Student: Which surface does this minibinder cover on its target, a YjeF C-terminal domain-containing protein from Dialister?

The target sequence is MSITGKVPEIMVSSIGEKNCFFVSDVEPVLQKLKSYNVVALGTGIGRHLQTQLFVKELLLKINGTVILDADALYAIASLHISLKELPGQFILTPHVGEFARLINKEVVEVEQNRIEWARLYAQENQVVLVLKGYPTVTATPLGEVFVNSTGNPGMATGGMGDVLTGVISSLYGQEMELDKAAVAGVYMHSLAADLLAEEKGVGFTASEVAEKIPQSRMLISEK

The 64-residue starting binder is MGFSFTAEEHRDENGHREIEVTVMDNDPEEPEYYRVTFFGMSKEKALRYVGKFIEALKERRRRR

Predicted starting complex, target first:
Amino acid sequence: MSITGKVPEIMVSSIGEKNCFFVSDVEPVLQKLKSYNVVALGTGIGRHLQTQLFVKELLLKINGTVILDADALYAIASLHISLKELPGQFILTPHVGEFARLINKEVVEVEQNRIEWARLYAQENQVVLVLKGYPTVTATPLGEVFVNSTGNPGMATGGMGDVLTGVISSLYGQEMELDKAAVAGVYMHSLAADLLAEEKGVGFTASEVAEKIPQSRMLISEK
Amino acid sequence: MGFSFTAEEHRDENGHREIEVTVMDNDPEEPEYYRVTFFGMSKEKALRYVGKFIEALKERRRRR
């Protein structure tokens, strides 16, 4: 079931049964991406040079919206890919280590002023940046910054980034502006985790957070 | 020096606190505004982040 006649997102890692992509995979992958509003790229693709070159060539040809995480961020940093010059629209969701690599700084330097580093990167590269952590900082191409300190330590578990990516993709696929989808998605995601923490403590899973998202959205939508 | 700010506290539709801060670089040749919105923290904590942010902006201005 599609909200706008398109399926909300596809994770590139779900295409094929391999953990390494080649430049020859670009065209077959592009064909599979045609029916999706959002492409999620990075989780589960690996860091081989061949995959890094695949990432570069794929991004040269995508005109739509891409959420970049994990190994895609590694490729962007390693190959010095200039996102501003690419045809797509981008949300990057790095944790602090990934972001430090993107801007060639130490983690300590990033943590000293998450707001300014995030603001500068988003504006200079014309992207939406979600710098994950406590607090999570979301910065827009126009230099606006949103700082969210909701959420709890239980969110530091496997798969949680994929849940966030899914929430943002769903909001965007429902016609929300890209930057608003990122800001709202971060808030909904952390609120769901806080509801779970109140119910059962910080031992919850990413799947449980995903199941809680409808309740968190309902609370945000109440007037 | 040439920086000032305003901060407004609101509650959203569900009663959650938002702190909207506008930082103003009042440079006579290159004035600039910076908007930062904080969720889930006290005004006092948000303003500590704003202080660090202003320090970073001043440092970048000096390096030009």

Tutor: It covers an exposed strand edge and the neighbouring helices. The binder's third strand pairs with the backbone of target V145, V147 and S149, its helix lies against target I115, E116 and R119, and a loop reaches target L219. All structures and binding changes here are computed predictions, not experimental observations.

Student: What does D12N/E13V do in the first trial?

Tutor: Predicted binding is improved, so this becomes the template, the design that further mutations build on. Binder position 12 has no stable contact either way. In the loop, E13 only grazes target E222 and K223, while valine rests against both. Removing negative charge near E222 may help, though neither mutation is tested alone.

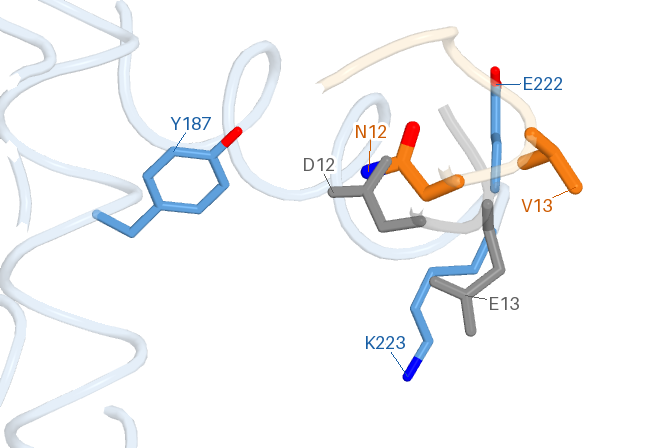
D12N/E13V near target Y187, E222 and K223, with old side chains gray, new ones orange and target residues blue. Here and below, any dashes link polar atoms that lie close in one sampled model; a bond that most other predictions lack is treated as absent in the text.

Student: What about N14L/V36W/F38V/F53Y?

Tutor: Predicted binding is much weaker, and the binder cannot be placed reliably. In the template, binder N14 hydrogen-bonds to the target's L219 backbone, while binder V36, F38 and F53 cluster around target I115. Leucine cannot make that side-chain bond, and resizing the cluster may spoil its fit.

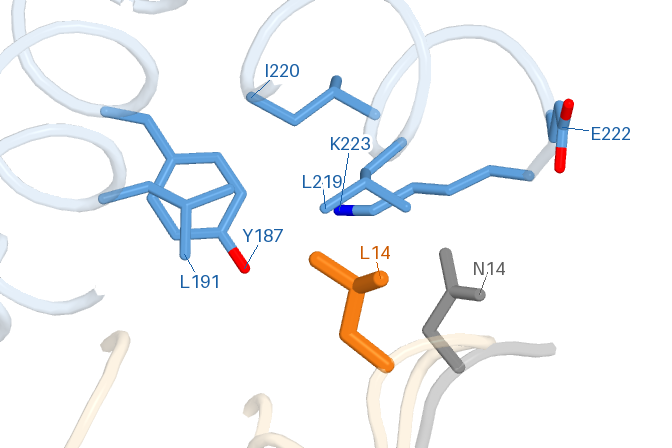
N14L near target Y187, L191 and L219.

Student: And N14H/H16R/Y34H/K52R?

Tutor: This is predicted to bind better, and all four mutations enter the template. Binder H14 rests on target L219 and hydrogen-bonds to the M218 backbone, while binder N12 takes over bonding to L219. Binder R16 keeps contact with target L191 but loses histidine's bond to Y187. Binder position 34 still meets target R119, and 52 still only brushes Q112 and N113. Better loop anchoring is a plausible explanation.

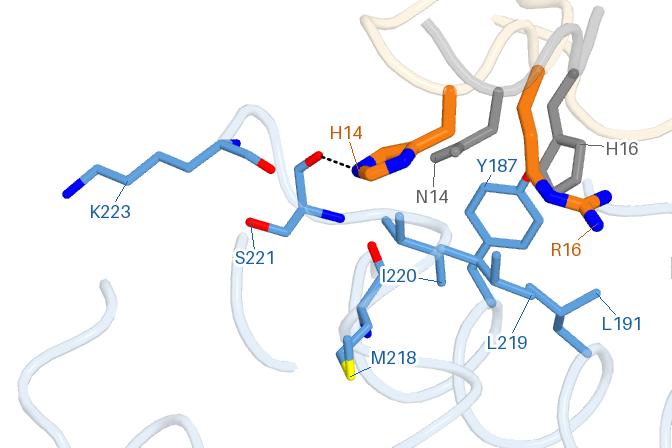
N14H/H16R beside target Y187, L191, M218 and L219.

Student: How does F38M/F39R fare?

Tutor: The modelled interaction gets much weaker. On the binder's pairing strand, M38 keeps target V147 but loses I115. Binder R39 preserves the strand pairing but gives up phenylalanine's packing against target F146, N148, V183 and Y187. That largely nonpolar patch probably suits a ring better than a charge.

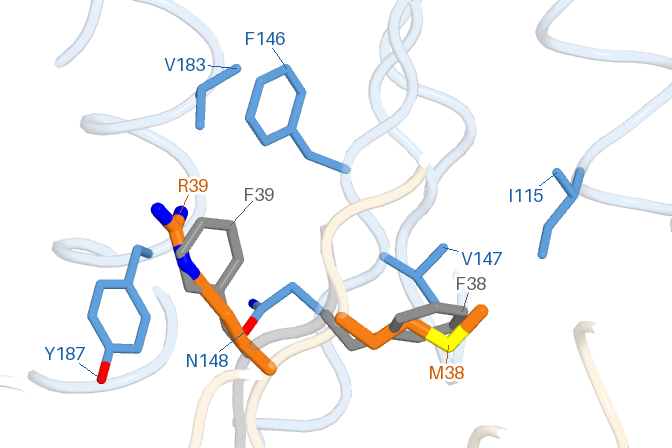
F38M/F39R with target I115, F146, V183 and Y187.

Student: What happens with F38I/L57I?

Tutor: Predicted binding is greatly reduced. Binder I38 loses target I115, and the helix gives up L57's faint contact with target E116 and R119. Hydrogen bonds to target M218 and L219 also disappear. Hydrophobicity alone seems insufficient at 38, where phenylalanine's reach may matter.

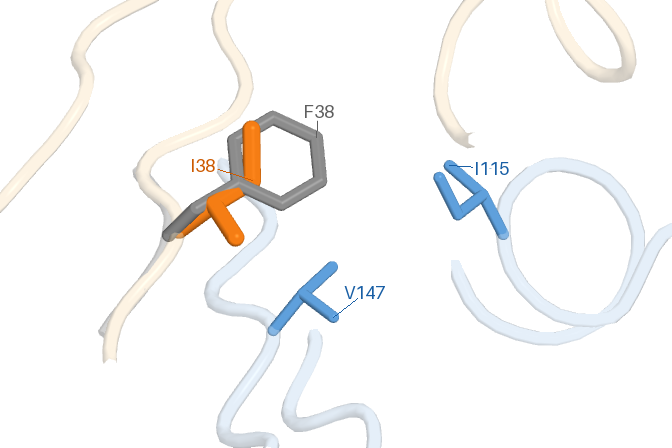
F38I beside target I115 and V147.

Student: And the trial with R35Y/F38Y/R52F/F53Y?

Tutor: That design is predicted to bind far worse. Binder Y35 and Y38 keep the old contacts, F52 makes no lasting one, and Y53 loses target R119 while hydrogen-bonding to E116. Bonds to target S149, M218 and L219 vanish elsewhere. The local contacts do not readily explain so large a drop.

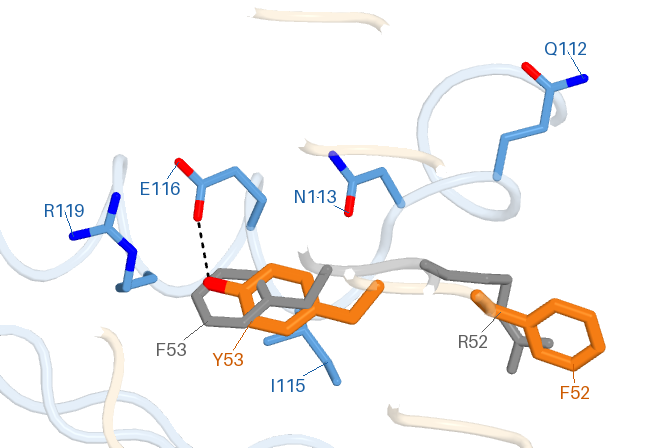
R52F/F53Y near target N113, I115, E116 and R119.

Student: What comes of H34N/M41R?

Tutor: Predicted binding is much weaker. Binder N34 loses histidine's contact with target R119. Binder position 41 leaves target S149 to touch L191 and form a salt bridge with E198, and the whole binder shifts. The new charge pair apparently cannot offset the lost contacts, which include binder G40's bond to S149.

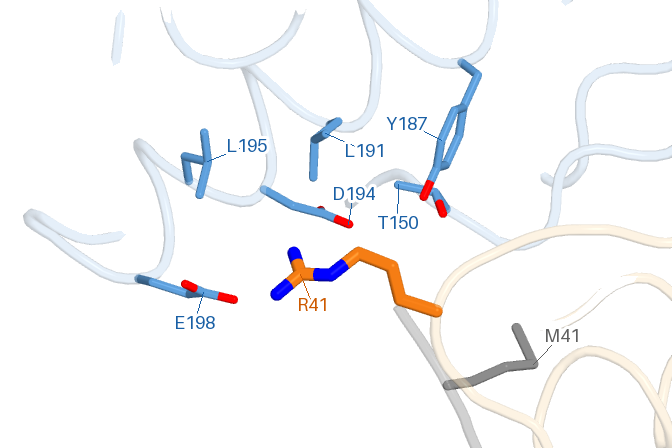
M41R near target L191 and E198, with the old binder laid onto the new pose.

Student: How about F39M/R60S?

Tutor: Predicted binding is reduced. Binder M39 keeps the strand pairing and target V183 but loses F146, N148 and Y187, suggesting that methionine only partly replaces the ring. On the binder's helix, short S60 loses arginine's salt bridge with target E116. Either loss could contribute.

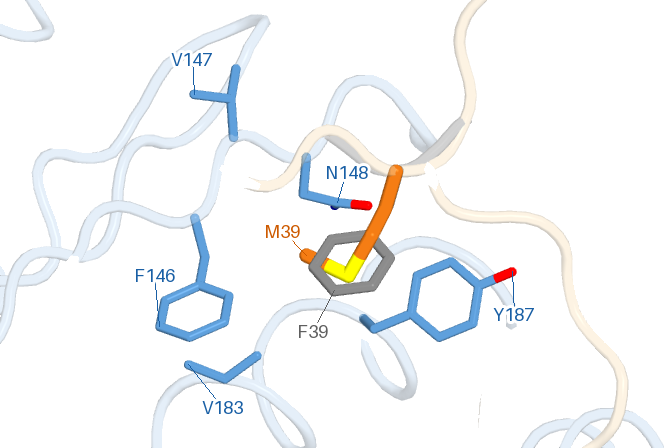
F39M among target F146, N148, V183 and Y187.

Student: What does A7M/V13R/V36I/G51L give?

Tutor: The modelled interaction gets weaker. Binder positions 7 and 51 have no stable target contact before or after. Binder R13 gains a hydrogen bond to the target's E222 backbone, but I36 retains only target V145 and loses I115. The larger side chain may fit less well there, though this trial cannot isolate it.

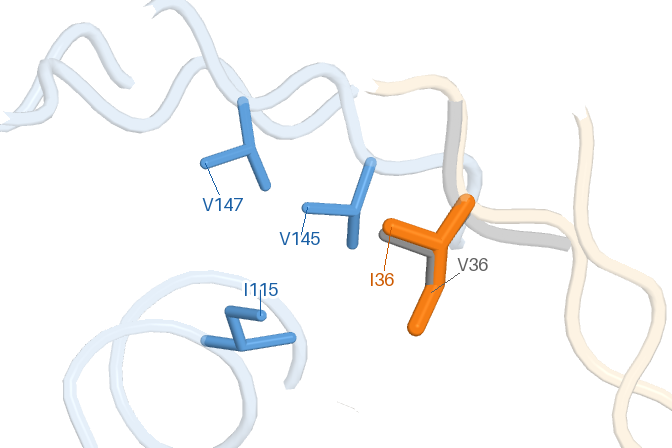
V36I beside target I115, V145 and V147.

Student: And N12L/V13I/F38W/M41F?

Tutor: It is predicted to bind much worse, with no dependable placement to inspect. Leucine lacks the amide that binder N12 offers the backbone of target L219 and I220, and tryptophan may crowd F38's site against target I115 and V147. Both explanations are tentative.

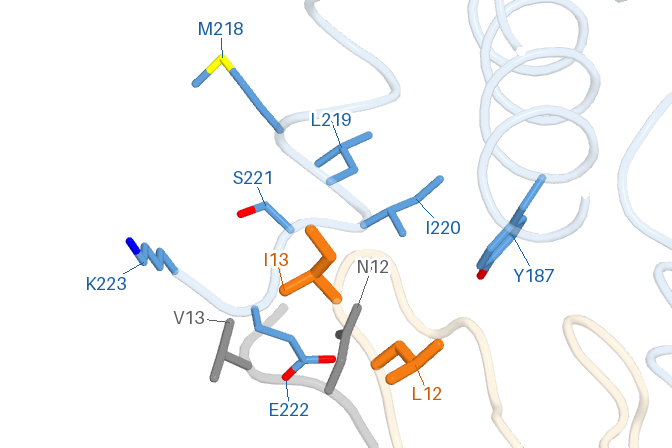
N12L/V13I near target L219, I220 and E222, with the variant laid onto the earlier design's pose.

Student: What about R35W/F39L/F53V/L57P?

Tutor: Predicted binding is sharply reduced, and the binder's position is uncertain. The mutations remove the rings facing target F146 and I115, and put proline, which lacks a backbone hydrogen-bond donor, into the binder's helix. Both packing and folding could suffer.

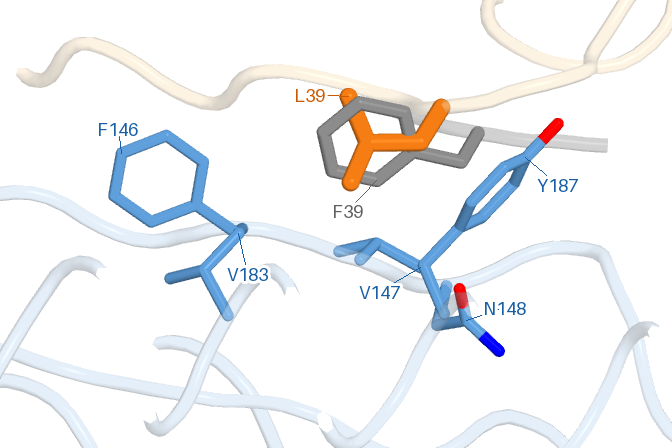
F39L with target F146, V183 and Y187.

Student: How does the trial with H14N/V36I/T37A/R64Q turn out?

Tutor: Predicted binding is far weaker. Binder N14 bonds to the backbone of target L219 instead of M218, and binder I36 again loses target I115. Binder A37 keeps the strand pairing and target F146, while position 64 makes no lasting contact either way. Elsewhere, binder F39 loses target V183 and Y187, and binder N12 its bond to L219, so small changes may be unsettling their neighbours.

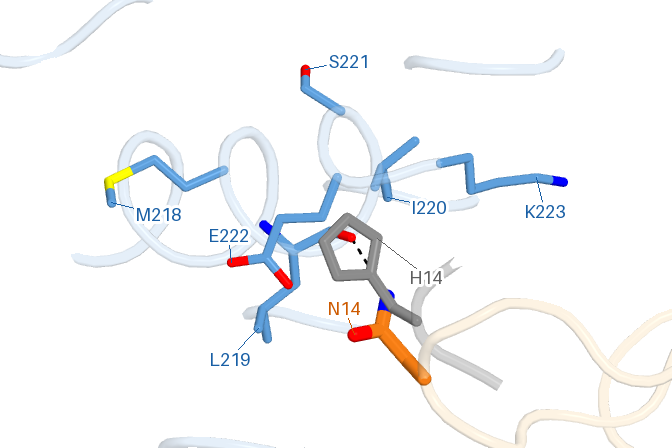
H14N near target M218, L219 and I220.

Student: How does N12H/R35N compare?

Tutor: Predicted binding is essentially unchanged, so the template stays. Binder N35 still pairs with target V145 through its backbone. Binder H12 loses asparagine's bonds to target L219 and I220, H14 lets go of target M218, and R16 leaves target L191. However, binder V13, H14 and R16 gain bonds to target K223, E222 and L219, respectively, which may compensate.

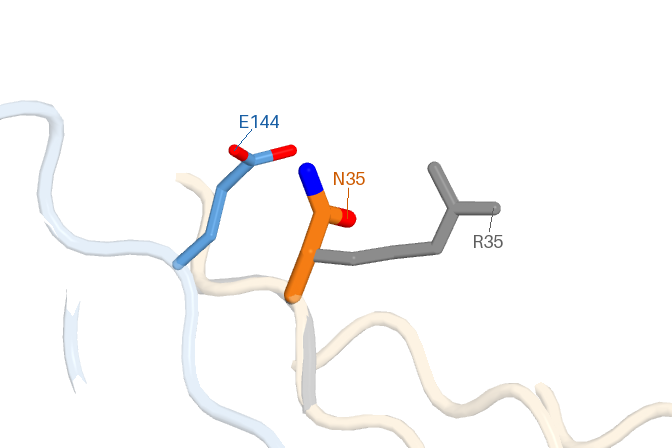
R35N beside target E144.

Student: What happens with R16Y/F39V?

Tutor: The modelled interaction gets far weaker, and no trustworthy arrangement emerges. In the template, binder R16 lies against target L191. Tyrosine might fit poorly there, and valine is probably too short to replace binder F39 against target V183 and Y187.

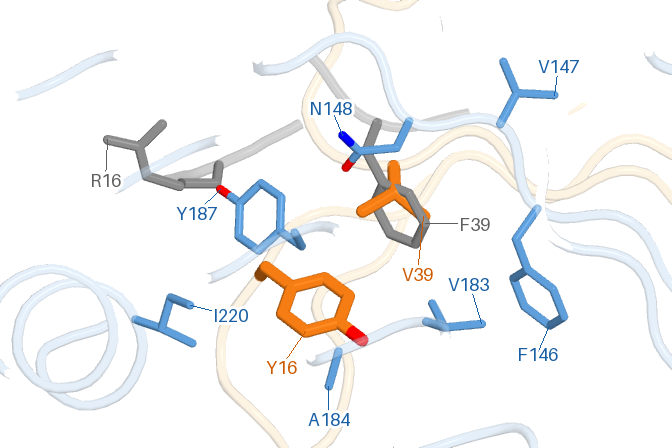
R16Y/F39V with target F146, V183, Y187 and I220.

Student: And T37P/F53H?

Tutor: It is predicted to bind much worse, and its placement is too uncertain to reveal new contacts. Binder T37 pairs with target V145 and V147 through its backbone, which proline would probably disrupt. Histidine is also smaller and more polar than binder F53, and may cover target I115 less well.

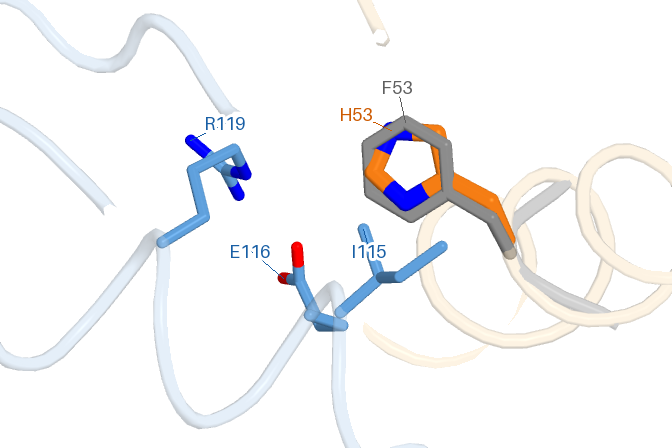
F53H near target I115, E116 and R119, with the variant laid onto the earlier design's pose.

Student: What does H14M/M41Y do?

Tutor: Predicted binding is greatly reduced. Binder M14 still rests on target L219 but loses histidine's bond to M218, and binder N12's bond to L219 goes too. Binder Y41 keeps target S149 and adds V147. The extra packing seemingly cannot make up for the lost hydrogen bonds, though either mutation could be responsible.

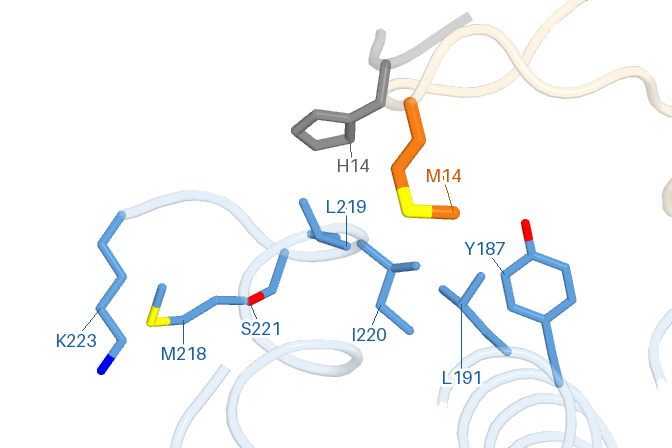
H14M beside target M218, L219 and I220.

Student: Which design comes out best overall?

Tutor: The template carrying D12N/E13V/N14H/H16R/Y34H/K52R is predicted to bind better than the start, and its interface is modelled with confidence.

Its sequence is MGFSFTAEEHRNVHGRREIEVTVMDNDPEEPEYHRVTFFGMSKEKALRYVGRFIEALKERRRRR

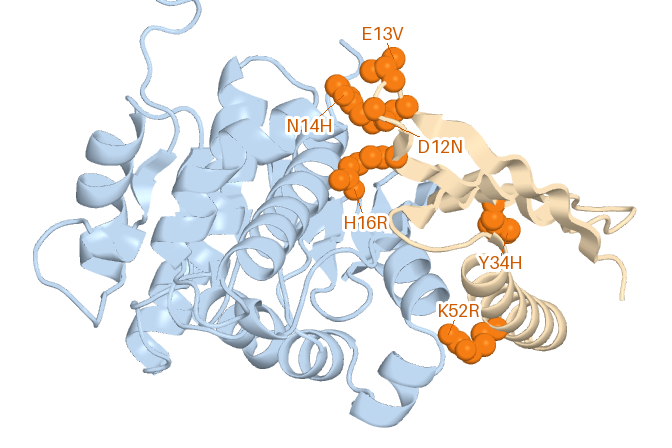
The final complex, with the target pale blue, the binder pale orange and side chains that differ from the start as orange spheres.

Student: So what does this target want from a binder?

Tutor: The predictions favor an intact binder strand from 35 to 39, paired with target V145, V147 and S149. They favor closely fitted nonpolar side chains: valine at 36 and phenylalanines at 38 and 53 around target I115, and phenylalanine at 39 against target F146, V183 and Y187. At the edges, the best design offers hydrogen-bonding side chains at 12 and 14 to the backbone of target M218 to I220, a ring at 34 to target R119, and arginine at 60 to target E116.

Since the mutations come in groups, each preference is an inference. Still, the predictions argue against replacing those three phenylalanines, even with other rings, against enlarging binder 36 or 41, against nonpolar side chains at 12 and 14, and against proline in the pairing strand or helix.